Side-chain replacements in a nanobody against nucleoside 2-deoxyribosyltransferase

The starting design is a nanobody (VHH) that sits with its CDR3 alongside a strand of the target, nucleoside 2-deoxyribosyltransferase from Bacillota. The structures here are computed models, and every effect on binding is a prediction drawn from them, not a measurement.

Target sequence: MKAYIGIKYHHDCRNRVIIEKISSILEGAGYETSCIIRDIEKWGSVTVTPNELMEITFKEIDSSNVVVIDVTEKGVGLGIESGYAYAKGIPVYIIAKKGSEISNTMLGISKKVLIYEQLEDIETMFNG

Starting nanobody: QVQLQESGGGLVQPGGSLRLSCAASGFTVRDYFMNWVRQAPGEGREWVSSIIGSRGNTYYADSVKGRFTIARDNVKNTLYLLMDSLKSDDTAVYYCARALIFEIGNQRYYDSWGQGTQVTVSS

In silico complex, binder last:
């Protein structure tokens, strides 16, 4: 089982700890994880063209059994990734920190939505 | 302590209307996924409706769509189910429930339940 992780990119990688924690939780649930920021951009040490980035992104989503999209911070890229996954019939799981606004369009394509108070709450989305 | 208390059930004729209320305490209804579920005599629990998100997006079971309306009052911290055009098939105990996870119609994520309120539609 493979899970694609979509989350807001930051140049300073200030959310690296969050990405690593989400990855660890999903791996503990039996998923192999894919994250463009970690795996392709290597935390900003690798640059690819916009066309190459999206081609790789769509291939990673194509091979995934679920996409997990953190929408705590909004981004156009998250919408593109989520919309692509939905159109391909790949389940879209939305996670957001408590207090975040989740747009109608993201709710409309989601299979599951979690409002987490702490990242460990994500485990409950994968309990049987 | 998280508590949910339903009220507003009763006996009504077919075609009638009722408004159910669910008073919440110990948490803010706006911050969670709120749900109505019903259980007819001798049946399992059937999901009826959900309201989610800060904008109050609503979802309905096909059996009630167009007849029932879920609503919430964030000031009173109360969830409502407005039931119109009631049918004998709507006879059930109605429960409100809270969840951290929304998956349409999936009750396994409900972590707090009210005691239920009886709705009886009799000809």
């Amino acid at each position: 089982m493979k899970a694609y992780i979509g989350i807001k990119y930051h140049h300073d990688c200030r959310n690296r700890v969050i990405i690593e924690k989400i990855s660890s939780i999903l791996e503990g649930a039996g998923y192999e994880t894919s994250c463009i920021i970690r795996d392709i951009e290597k935390w900003g040490s690798v640059t690819v063209t916009p066309n190459e980035l999206m081609e790789i992104t769509f291939k990673e989503i194509d091979s995934s059994n679920v996409v997990v999209i953190d929408v705590t911070e909004k981004g156009v890229g998250l919408g593109i990734e989520s919309g692509y996954a939905y159109a391909k019939g790949i389940p879209v799981y939305i996670i957001a920190k408590k207090g975040s606004e989740i747009s109608n369009t993201m709710l409309g394509i989601s299979k599951k939505v979690l409002i987490y108070e702490q990242l460990e709450d994500i485990e409950t989305m994968f309990n049987g | 302590q998280v508590q949910l208390q339903e009220s507003g059930g009763g006996l009504v004729q077919p075609g009638g209307s009722l408004r159910l209320s669910c008073a919440a305490s110990g948490f803010t209804v706006r911050d969670y996924f709120m749900n109505w579920v019903r259980q007819a005599p001798g049946e399992g629990r059937e999901w009826v409706s959900s309201i989610i998100g800060s904008r109050g997006n609503t979802y309905y079971a096909d059996s009630v769509k167009g007849r029932f309306t879920i609503a919430r009052d964030n000031v009173k911290n109360t969830l409502y189910l407005l039931m119109d055009s009631l049918k004998s098939d709507d006879t059930a105990v109605y429960y409100c429930a809270r969840a951290l996870i929304f998956e349409i119609g999936n009750q396994r994520y409900y972590d707090s339940w009210g005691q239920g309120t009886q709705v009886t539609v009799s000809s």

In CDR3, L100 and F102 make backbone-to-backbone hydrogen bonds with target I115 and V113, respectively. Between them, binder I101 rests against target L114, T124 and M125, where the strand meets a helix. Binder E103 forms a salt bridge with target K111 and lies against K112, while binder R108 and Y109 hydrogen bond to the target's G128 backbone and K112, respectively.

From CDR1, D31 touches target K98, Y32 hydrogen bonds to target E117, and F33 covers target V113 and I115. From CDR2, I52 and N57 meet target L107, N57 also hydrogen bonds to target N104, and R55 pairs with target E101.

Each mutant is built on, and compared with, the best design so far, called the parent. Replacement positions always refer to the binder.

1. With I to T at position 101, predicted affinity is about unchanged. Isoleucine makes nonpolar contact with target L114, T124 and M125. The smaller threonine gives up that packing but hydrogen bonds to T124, and the gain may roughly offset the loss. The starting design remains the parent.

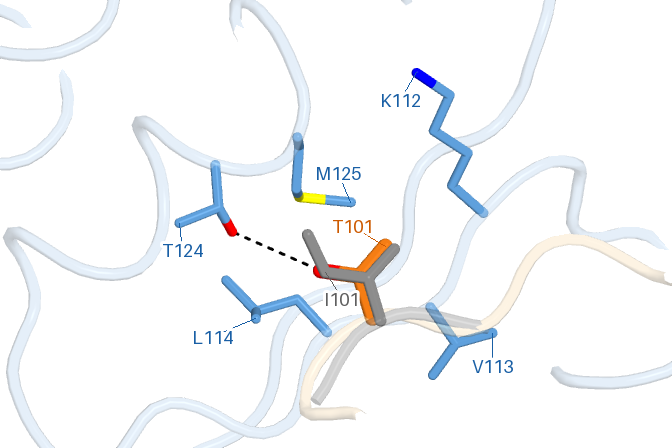
I to T at position 101, with the old side chain in gray, the new one in orange, and target residues including L114, T124 and M125 in blue. Only one of the repeated predictions is pictured each time, with dashes for its possible hydrogen bonds; the discussion ignores those that don't recur across predictions.

2. Replace R with L at position 108, and predicted affinity falls. The arginine sits near the like charge of target K112, but it also hydrogen bonds to the backbone of target G128. Leucine finds no lasting contact, and the bond from binder Y109 to K112 goes too. These polar links seem to be worth more than relief from repulsion, even with new packing of binder Y32 against target E117 and binder I101 against K112. The arginine stays.

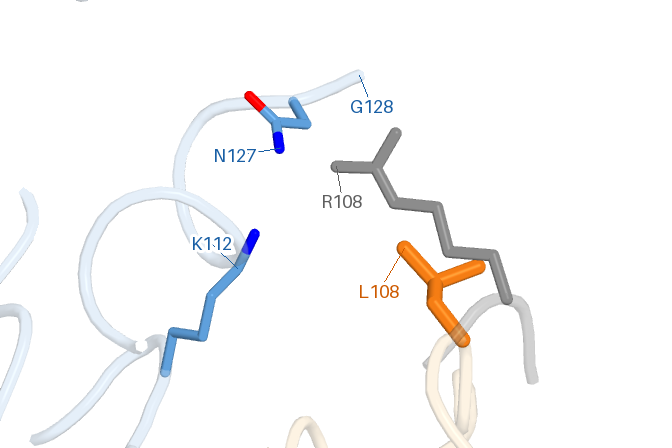
R to L at position 108, shown with target K112, N127 and G128.

3. R to G at position 55 leaves predicted affinity roughly level. The salt bridge from CDR2 to target E101 disappears, and glycine puts nothing in its place. A charge pair on a loop can contribute little overall because both partners are also well solvated by water, which may be the case here. The replacement is not carried forward.

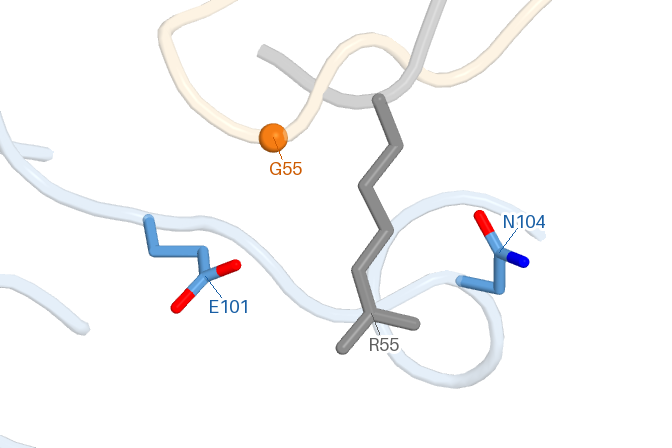
R to G at position 55, shown with target E101 and N104.

4. For F to G at position 102, predicted affinity falls sharply. The parent's phenylalanine bonds through its backbone to target V113, whereas the mutant cannot be placed reliably on the target. Glycine has the backbone groups needed for that bond, so the likely trouble is the missing side chain, perhaps compounded by extra flexibility in CDR3. The parent is retained.

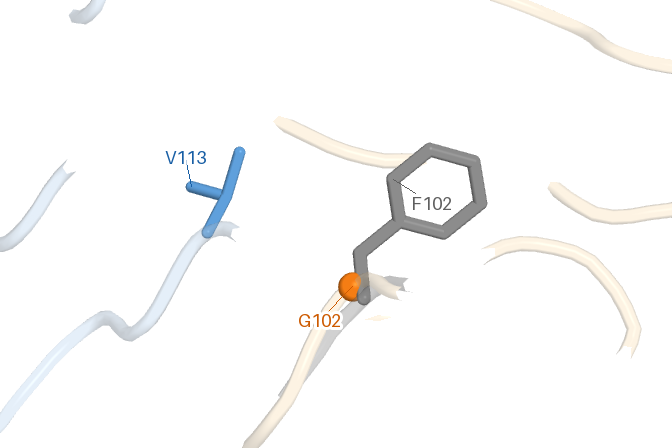
F to G at position 102, beside target V113.

5. E to Y at position 103 brings a large decrease in predicted affinity. Glutamate pairs with target K111 and lies along K112, a natural setting for a negative charge. Tyrosine is neutral and much bulkier, and with it the model has no dependable binding arrangement. Charge, size or both could be responsible, and the glutamate stays.

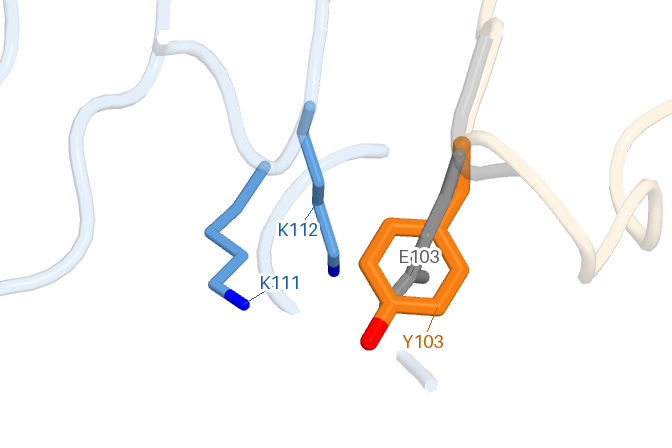
E to Y at position 103, with target K111 and K112.

6. This mutant combines R to G at position 55 with E to A at position 103, and predicted affinity falls steeply. The side chains that form salt bridges to target E101 and K111 are both removed, and the nanobody's placement becomes uncertain. Since the position 55 replacement makes little difference alone, suspicion rests on position 103, although a joint effect cannot be excluded. Alanine is small, so excess bulk cannot be the whole story at that site. Neither replacement is kept.

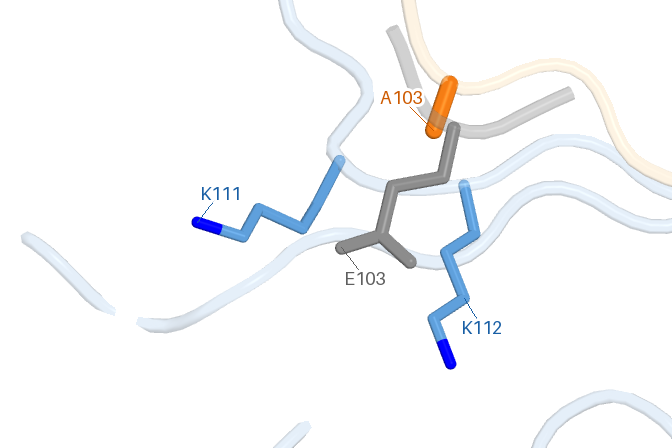
E to A at position 103, with target K111 and K112.

7. N to T at position 57, together with F to W at position 102, gives about the same predicted affinity. Threonine preserves the hydrogen bond to target N104 but loses asparagine's contact with target L107. Tryptophan maintains the backbone bond to target V113. Both replacements may be harmless here, or their effects may cancel. The parent does not change.

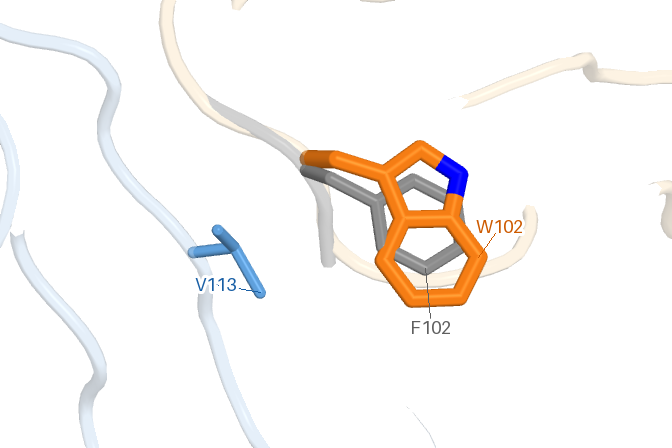
F to W at position 102, beside target V113.

8. When F goes to Q at position 102, predicted affinity decreases greatly. In place of a complex with a backbone bond to target V113, there is no trustworthy docked structure. Glutamine has a substantial side chain, so glycine's flexibility cannot explain every loss at this position. A nonpolar ring may support this stretch of CDR3 better than a mobile polar chain. Phenylalanine is retained.

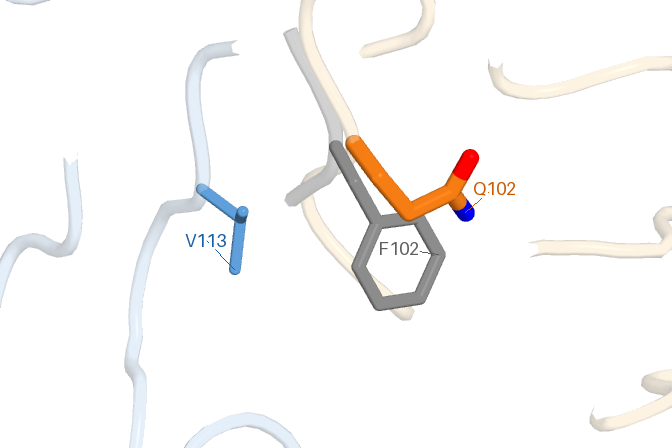
F to Q at position 102, beside target V113.

9. With F to M at position 102, predicted affinity decreases. The backbone bond to target V113 survives, so the contacts do not explain the loss. The setback is milder than with glycine or glutamine, suggesting that a hydrophobic chain supplies part of what the rigid ring offers. Methionine is not adopted.

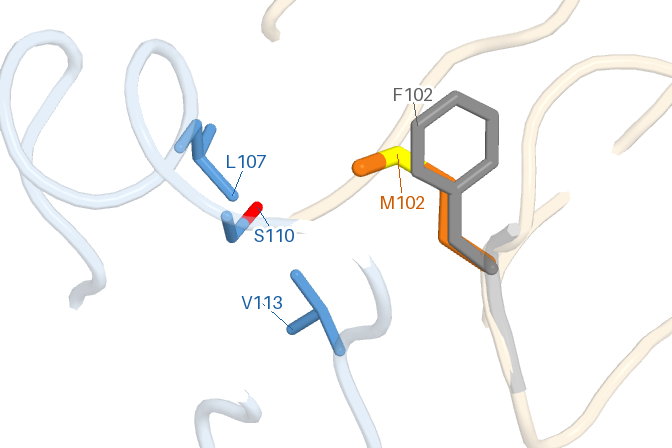
F to M at position 102, among target L107, S110 and V113.

10. For F to V at position 33, predicted affinity rises sharply. Phenylalanine in CDR1 lies against target V113 and I115, while valine only grazes I115. However, binder I52 now reaches both of those strand residues, and binder Y32 gains packing against target E117. A plausible reading is that the large ring holds its neighbors off the surface and the smaller side chain lets them settle. A replacement therefore has to be judged by the contacts around it as well as its own. This mutant becomes the parent.

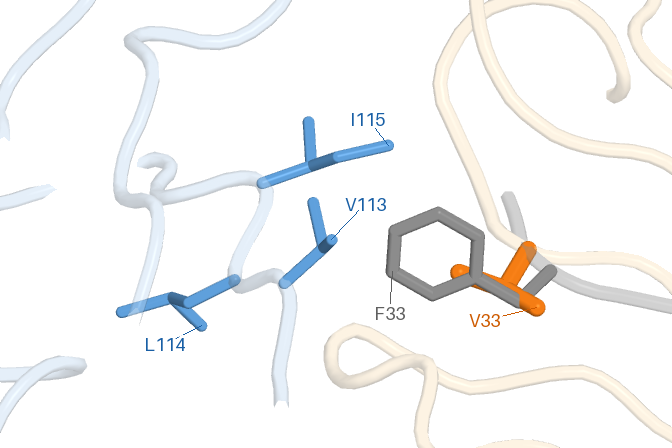
F to V at position 33, facing target V113, L114 and I115.

11. Replace E with F at position 103, and predicted affinity falls a long way. In this parent the glutamate lies against target K112, without a steady salt bridge to K111, yet phenylalanine still leaves the complex poorly defined. Taken with tyrosine and alanine, this hints that an acidic side chain suits the neighboring lysines even without a fixed pairing. Glutamate is kept.

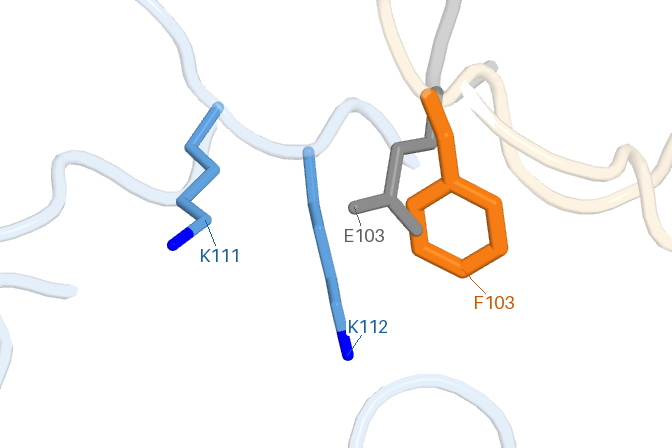
E to F at position 103, with target K111 and K112.

12. N to V at position 57 hardly moves predicted affinity. Valine keeps the contact with target L107, as suits a nonpolar side chain, but cannot reproduce asparagine's hydrogen bond to target N104. That bond appears to add little on this helical part of the target. The parent stays as it is.

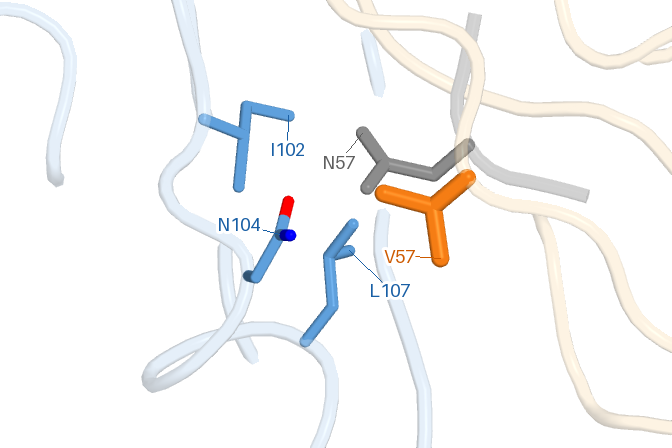
N to V at position 57, near target I102, N104 and L107.

13. After I to Q at position 101, predicted affinity decreases. Glutamine still touches target L114 and M125, and it trades packing against T124 for a hydrogen bond. Elsewhere, binder Y32 gains a hydrogen bond to target K98, and binder N57 and L100 gain contact with target N104 and I115, respectively. Against that, binder Y32 loses its packing against target E117, binder I52 leaves target I115, and binder Y109 no longer bonds to target K112. Threonine is tolerated in the earlier parent, so the cost may come from the longer chain shifting the interface more than from polarity itself. Isoleucine stays.

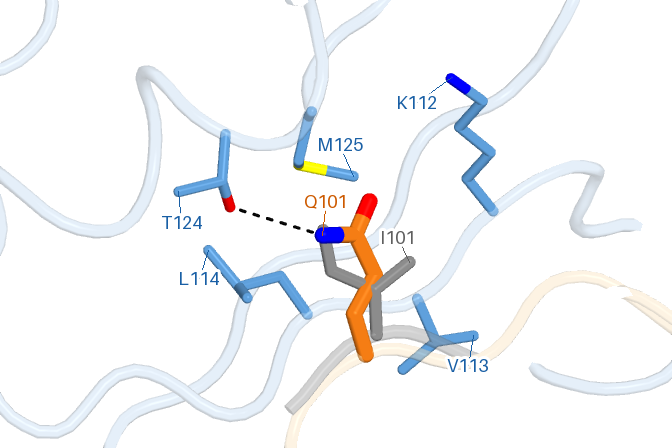
I to Q at position 101, with target residues including L114, T124 and M125.

14. With L to N at position 100, predicted affinity increases. Both residues make the backbone bond to target I115. In the parent, leucine also presses against target E117 and D121. Those contacts vanish with asparagine, as does the packing of binder Y32 against E117. A greasy side chain is a poor neighbor for carboxylates, so the gain may come from letting these acidic groups stay hydrated. Binder N100 joins V33 in the new parent.

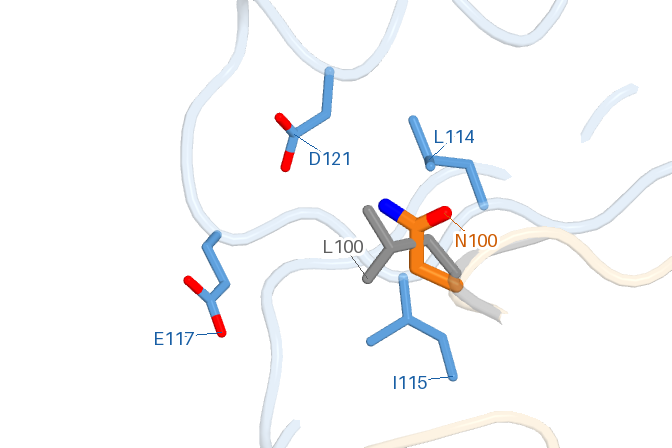
L to N at position 100, with target L114, I115, E117 and D121.

15. When F goes to E at position 102, predicted affinity falls. In this parent, phenylalanine packs against target V113 as well as bonding to its backbone. Glutamate keeps only the bond, and binder R55 ends up near the like charge of target K74. A carboxylate is probably a poor substitute for a ring beside a valine, and it is not carried forward.

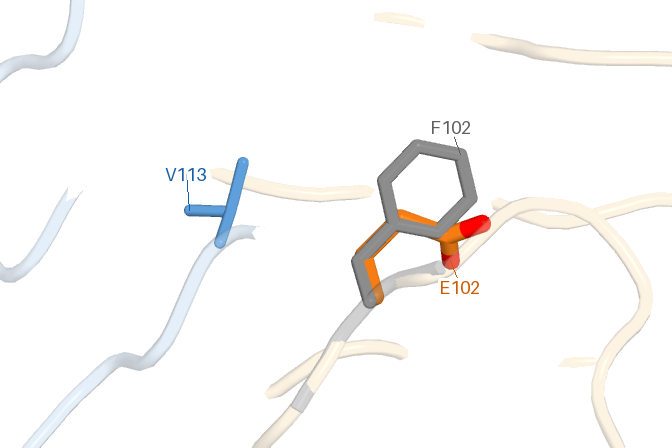
F to E at position 102, beside target V113.

16. With F to W at position 102, this time alone, predicted affinity decreases. Tryptophan retains both the backbone bond and the packing with target V113, so the contacts offer no clear cause. The larger ring may fit less comfortably. The level result in mutant 7 involves a different parent and a second replacement, either of which could mask such a cost. Phenylalanine stays.

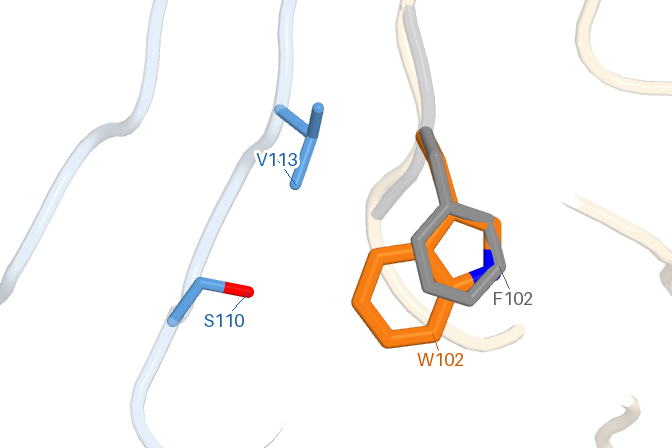
F to W at position 102, with target S110 and V113.

17. This mutant pairs N to A at position 57 with I to L at position 104, and predicted affinity rises. Asparagine's hydrogen bond to target N104 and its packing against target L107 give way to faint contacts from alanine. Binder position 104, in CDR3, has no persistent contact with the target as either isoleucine or leucine. The contacts do not account for the gain, and neither replacement is tested alone, so the credit belongs to the pair. Both are carried forward.

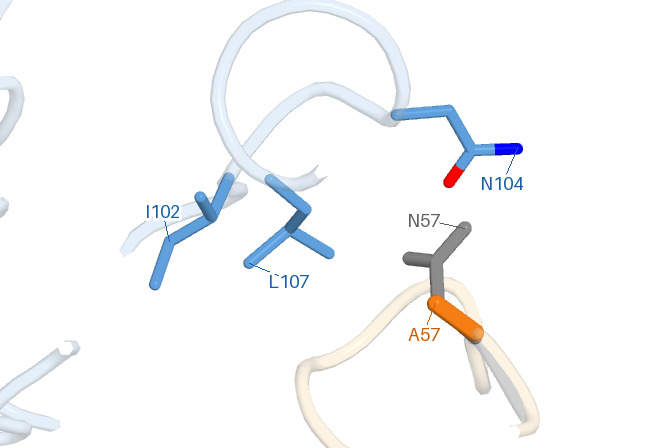
N to A at position 57, near target I102, N104 and L107.

The best design overall is mutant 17, which carries F to V at position 33, N to A at position 57, L to N at position 100 and I to L at position 104. Its predicted affinity is far above that of the starting design, and its interface is modeled with confidence.

Final nanobody: QVQLQESGGGLVQPGGSLRLSCAASGFTVRDYVMNWVRQAPGEGREWVSSIIGSRGATYYADSVKGRFTIARDNVKNTLYLLMDSLKSDDTAVYYCARANIFELGNQRYYDSWGQGTQVTVSS

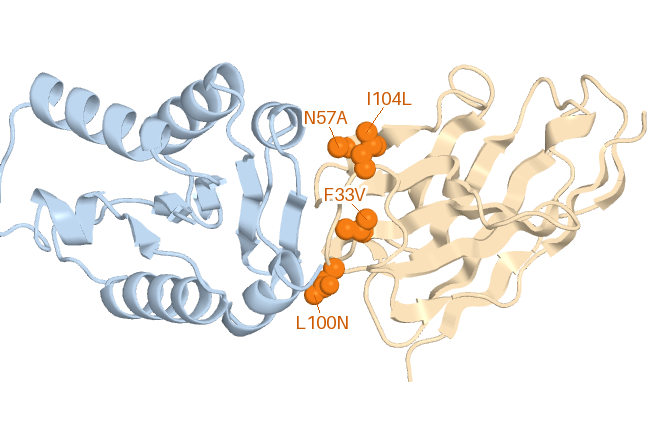
The whole final complex, with the target in pale blue, the binder in pale orange, and side chains that differ from the start as orange spheres.

So what does this target want? The predictions favor a CDR3 that pairs its backbone with the target strand, through binder positions 100 and 102 opposite target I115 and V113. Position 100, beside the target's acidic E117 and D121, does better with polar asparagine than with leucine. Position 101 suits a beta-branched residue, isoleucine or threonine, more than glutamine. The most sensitive sites tested are 102, where phenylalanine is preferred, and 103, where glutamate sits by target K111 and K112. Avoid glycine or polar residues at 102, expect a predicted cost even from methionine or tryptophan, and avoid exchanging the acid at 103 for an aromatic residue or, probably, alanine.

Around that core, the models favor a small nonpolar residue over phenylalanine at position 33, apparently so that binder I52 can reach the strand. They also prefer arginine to leucine at position 108, preserving its bond to the target backbone and the bond from binder Y109 to target K112. The polar contacts of CDR2 look more negotiable: the salt bridge from position 55 and the hydrogen bond from position 57 can each go at little predicted cost, and alanine at 57 is favored in combination with leucine at 104.